# Fitting a minibinder to YhcF

The target is YhcF, a GntR-family DNA-binding transcriptional regulator from Sporosarcina, possibly just one domain of it: MLEMDGEKPIYVQIAEWLEREIIDETLKTDAKVYSQYQLAELFNINPATAGKGLTILLDAELIYKKRGLGTFVSADARKKLLAKRKDRTLRRLVHELLDEAKLLGIEEEQLFQLIRAERKERL

The starting design is a 66-residue minibinder: SPAERSDADRRFLAALRRNFRRLMARLKALYRAGDSPENKAEIRAILAHLHDIDRLRERYEARIRQ

The site combines the target's helical residues Trp17, Glu21, Gln38, Glu41, Leu42 and Phe43 with loop residues including Met1, Lys32, Tyr34 and Asn44. Two binder helices face it. Every structure here, and every gain, loss or tie, is computed rather than measured. All swaps are in the binder, each made on the best design so far.

## Around the target's Leu42 and Lys32

Is the p.Asn19Gln variant a weaker or stronger partner for the target?

Prediction: Stronger, it appears. On the binder's first helix, Asn19 touches the target's Leu42 and hydrogen-bonds to its backbone. Glutamine does both and, being one carbon longer, also reaches Phe43, which may explain the gain. Gln19 carries forward.

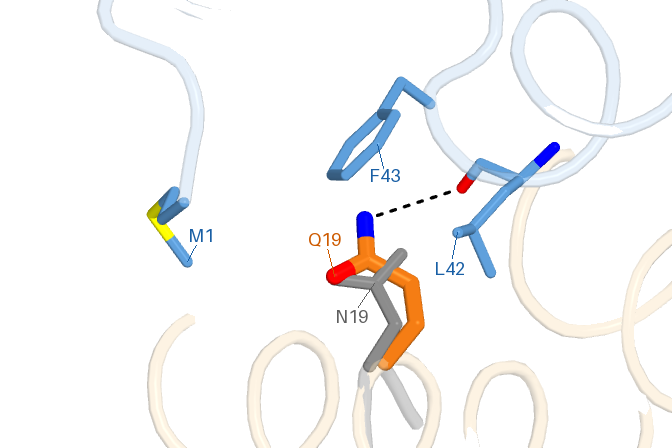
The p.Asn19Gln swap beside target Met1, Leu42 and Phe43, with the old side chain gray, the new one orange and target residues blue. Dashes in these pictures mark polar contacts in a single prediction; the text goes by what most predictions agree on, which may be fewer bonds.

If built, would p.Arg11Gln + p.Leu56Phe beat the best design so far?

Prediction: Probably not; it would fall far short. Gln11 keeps arginine's hydrogen bond to the target's Lys32 backbone and adds contact with Leu27. On the second helix, Phe56 meets target Glu41 as leucine does, but the binder's Tyr60 loses its hydrogen bond to Gln38. The bulkier ring may disturb that neighbor, though either swap could be responsible.

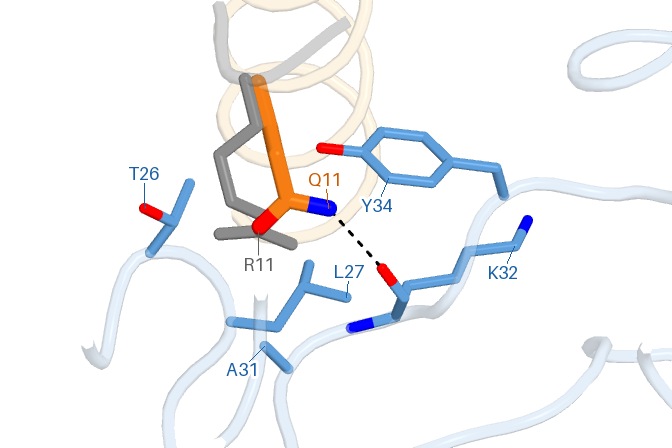
The p.Arg11Gln swap near target Leu27, Lys32 and Tyr34.

Does p.Phe20Gln give the target a stronger partner?

Prediction: No, a weaker one. Neither side chain touches the target consistently, so the contacts offer no explanation. Phenylalanine may help the binder's own helices pack together.

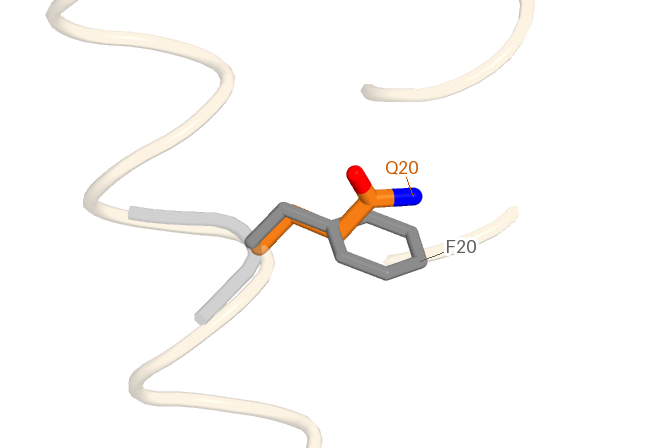
The p.Phe20Gln swap, with no target residue close enough to draw.

Does p.His49Arg compromise binding?

Prediction: Yes, severely. From the second helix, His49 hydrogen-bonds to the target's Leu42 backbone and rests against Phe43 and Asn44. Arginine only grazes Leu42 and Phe43, and the binder's Gln19 loses both its hydrogen bond and its Phe43 contact. A long, charged chain seems a poor substitute for the compact ring.

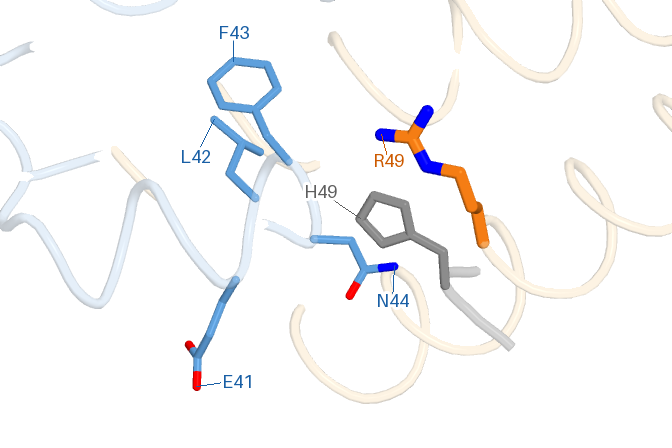
The p.His49Arg swap beside target Leu42, Phe43 and Asn44.

## Along the binder's first helix

Is p.Ala15Leu + p.Arg22Tyr a weaker or stronger partner?

Prediction: Much weaker, it appears. Leu15 keeps alanine's contacts with target Tyr34 and Leu42 and adds Trp17, while Tyr22 touches Met1 as arginine does. The binder's Arg11 and Arg18 also gain contacts, but Gln19 loses its hydrogen bond. Extra bulk may shift the helix, and extra contacts need not mean a better fit.

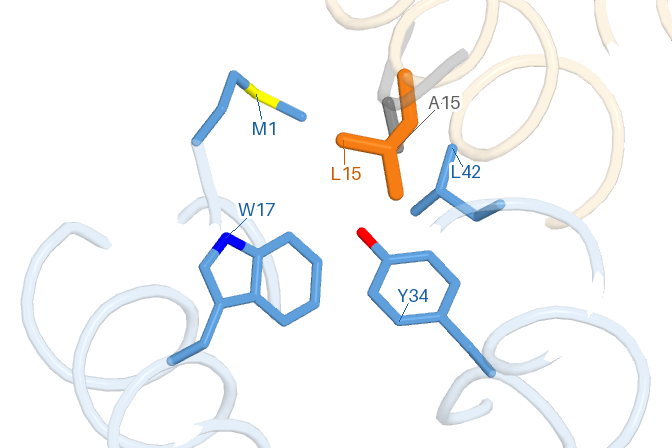
The p.Ala15Leu swap among target Trp17, Tyr34 and Leu42.

Would p.Glu4Gln, once built, outdo the best design so far?

Prediction: Probably not; they'd be about even. Position 4 has no lasting target contact with either side chain, so its charge seems to matter little. Glu4 stays.

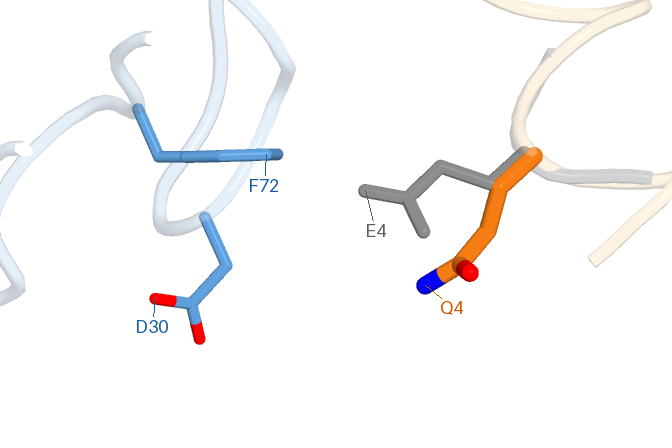
The p.Glu4Gln swap with target Asp30 and Phe72.

Does the target get a stronger partner from p.Leu16Met + p.Arg18Ala?

Prediction: No, a far weaker one. Alanine cannot make Arg18's salt bridge to target Glu21, and Met16 only brushes the Leu42 that leucine lies against. Gln19 also loses its hydrogen bond. New contacts, from binder Ala15 to Trp17 and binder Arg59 to Glu41, apparently fail to compensate.

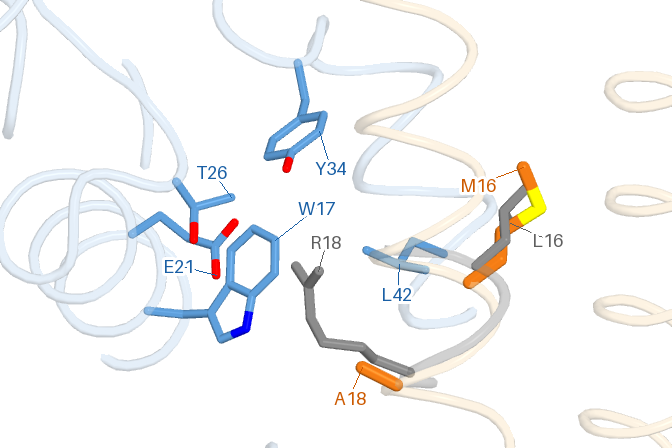
The p.Leu16Met + p.Arg18Ala swaps near target Trp17, Glu21 and Leu42.

Is binding compromised by p.Arg18Tyr + p.Gln19Leu?

Prediction: Yes, badly. The variant has no reliable placement on the target, so its contacts are unknown. Tyrosine lacks the charge to pair with target Glu21, and leucine's side chain cannot hydrogen-bond to the Leu42 backbone, but the two effects cannot be separated.

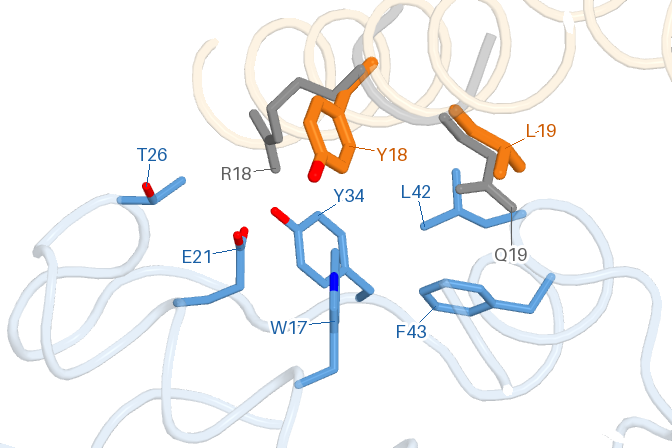
The p.Arg18Tyr + p.Gln19Leu swaps, laid onto the earlier pose, near target Glu21, Leu42 and Phe43.

Does p.Ala15Gly + p.Leu16Gly make a weaker or stronger partner?

Prediction: Far weaker, it appears, and how it would dock is uncertain. The swaps remove side chains that cover target Tyr34 and Leu42. Consecutive glycines also tend to loosen a helix.

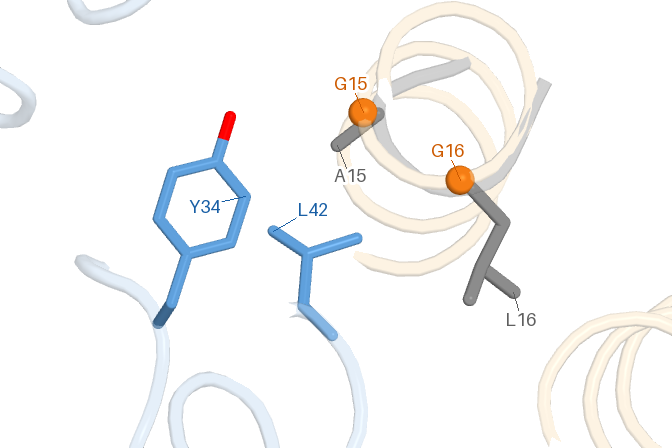
The p.Ala15Gly + p.Leu16Gly swaps, laid onto the earlier pose, beside target Tyr34 and Leu42.

Would a binder carrying p.Phe12Leu + p.Leu16Asn beat the best design so far?

Prediction: Probably not; it would trail far behind, with no dependable binding orientation. Phe12's ring sits against target Tyr34 and Gln38, and Leu16 against Leu42. Shrinking one and making the other polar plausibly erodes this largely hydrophobic patch.

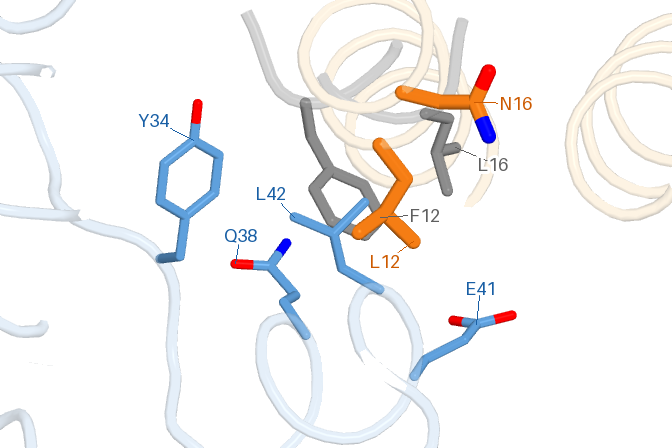
The p.Phe12Leu + p.Leu16Asn swaps near target Tyr34, Gln38 and Leu42.

## Across the two-helix face

Does p.Arg11Val + p.Asp52Ser offer the target a stronger partner?

Prediction: Yes, a stronger one. Val11 trades arginine's hydrogen bond to the target's Lys32 backbone for nonpolar contact with Tyr34. On the second helix, Asp52 has no consistent target contact, while Ser52 just grazes Glu41. Removing a negative charge near that glutamate may help, as may the new packing. Both swaps carry forward.

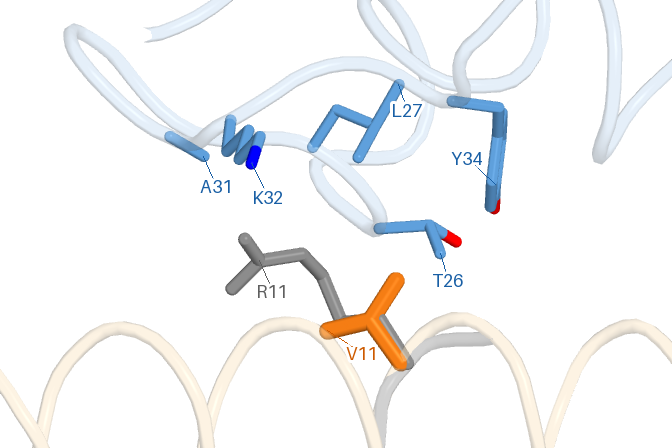
The p.Arg11Val swap near target Lys32 and Tyr34.

Does p.Ala8Arg + p.Ala15Pro undermine binding?

Prediction: Yes, greatly, and the candidate cannot be placed with confidence. Ala8 touches target Lys32, whose positive charge could repel arginine. Proline lacks the backbone NH a helix needs and may distort the stretch facing Tyr34 and Leu42.

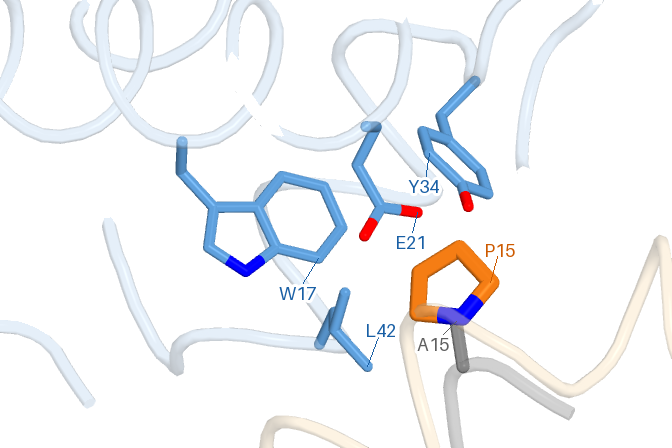
The p.Ala15Pro swap, laid onto the earlier pose, near target Tyr34 and Leu42.

Is the p.Ala15Arg + p.His49Leu variant a weaker or stronger partner?

Prediction: Much weaker, it appears, with no trustworthy docked structure. Arginine brings bulk and charge to alanine's spot against target Tyr34 and Leu42. Leucine cannot supply histidine's hydrogen bond to the Leu42 backbone. Either could be costly.

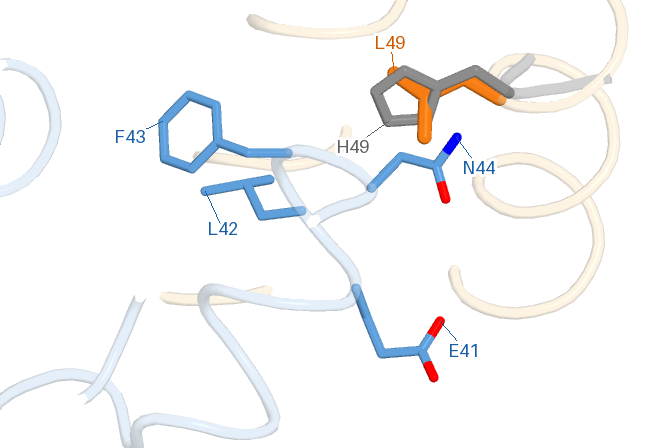
The p.His49Leu swap, laid onto the earlier pose, beside target Leu42, Phe43 and Asn44.

Assuming p.His49Val + p.Ser52Arg were built, would it beat the best design so far?

Prediction: Probably not; it would fall far short, and its position on the target is unresolved. Arginine could in principle pair with the target's Glu41, which Ser52 only skims. But valine gives up His49's hydrogen bond and offers less surface to Phe43 and Asn44, which may matter more.

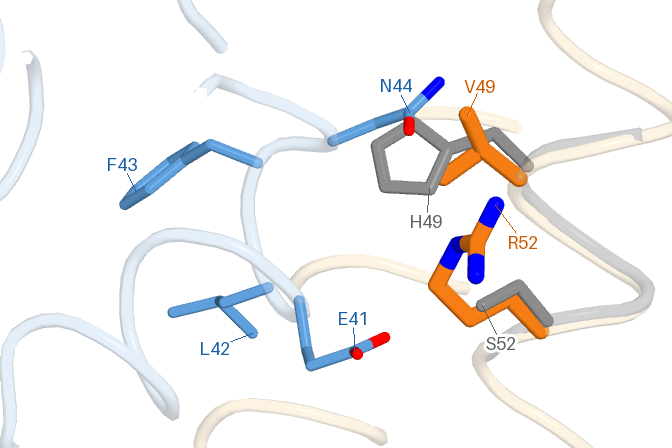
The p.His49Val + p.Ser52Arg swaps, laid onto the earlier pose, near target Glu41, Leu42, Phe43 and Asn44.

Does p.Leu56Glu give the target a stronger partner?

Prediction: No, a weaker one. Both side chains lie against target Glu41, but glutamate puts one negative charge beside another. Repulsion is a likely explanation.

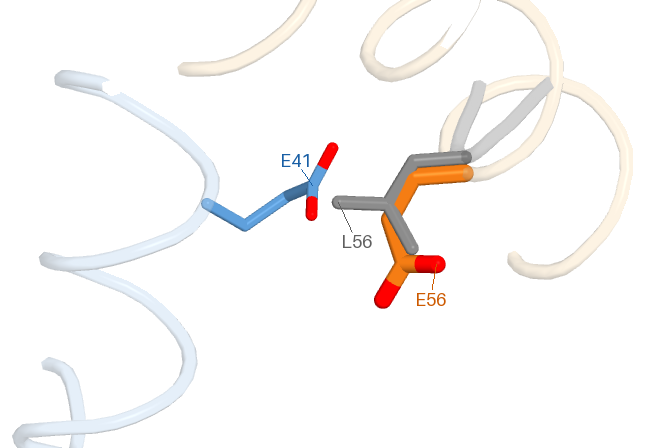
The p.Leu56Glu swap beside target Glu41.

Does p.Leu16Val + p.Gln19Met compromise binding?

Prediction: It doesn't; it strengthens it. Met19 gives up glutamine's hydrogen bond but keeps the target's Leu42 and Phe43 and adds Met1, a hydrophobic cluster that seems to suit its flexible, nonpolar chain. Val16 touches Leu42 more lightly than leucine does. Elsewhere in the binder, Ala15 loses its Leu42 contact and Arg59 gains a salt bridge to Glu41. The swaps share the credit, and both are kept.

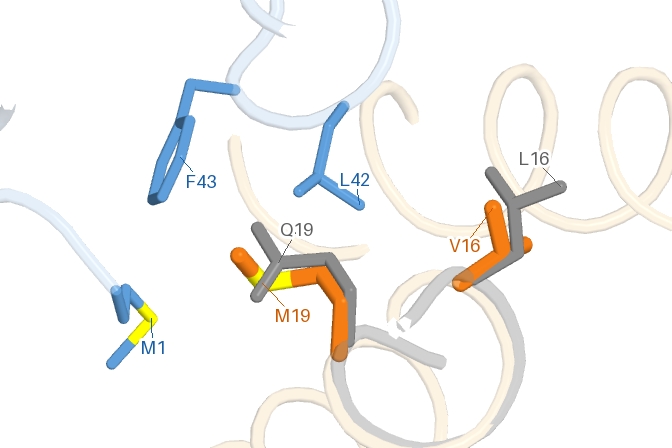
The p.Leu16Val + p.Gln19Met swaps near target Met1, Leu42 and Phe43.

## The whole interface

The best design overall carries p.Arg11Val + p.Leu16Val + p.Gln19Met + p.Asp52Ser, with position 19 having begun as asparagine. It is predicted to bind far better than the start, through a confidently modelled interface.

Its sequence is: SPAERSDADRVFLAAVRRMFRRLMARLKALYRAGDSPENKAEIRAILAHLHSIDRLRERYEARIRQ

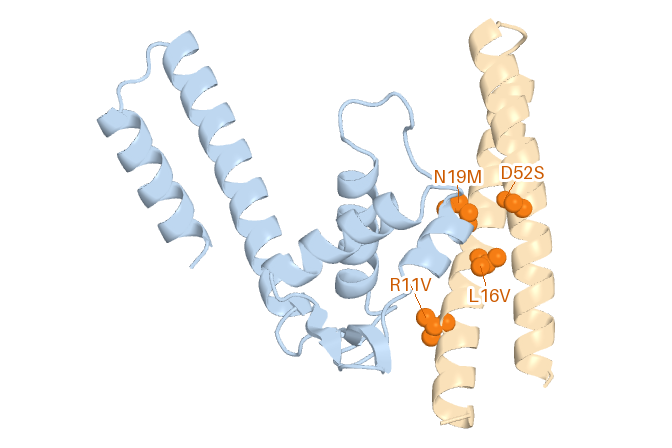
The final complex, with the target pale blue, the binder pale orange and side chains that differ from the start as orange spheres.

The predictions favor nonpolar cover for the target's Tyr34, Leu42, Phe43 and Met1. The binder's Val11, aromatic Phe12 and small Ala15 meet Tyr34, while Phe12, Met19 and Ile53 cover Leu42. Met19 also reaches Phe43 and joins Arg22, Leu23 and Arg26 against Met1. Leucine or valine is accommodated at 16, and a neutral serine at 52.

They also favor polar partners around that patch: binder His49 for the target's Leu42 backbone, Tyr60 for Gln38, and positively charged Arg18 and Arg59 for Glu21 and Glu41. The starting hydrogen bonds from positions 11 and 19 appear dispensable.

On its own, arginine at 49, glutamate in place of Leu56 or glutamine in place of Phe20 lowers predicted binding. Replacing Phe12, Ala15 or Arg18, or putting glycine or a polar residue at 16, also looks risky, although that evidence comes only from paired swaps.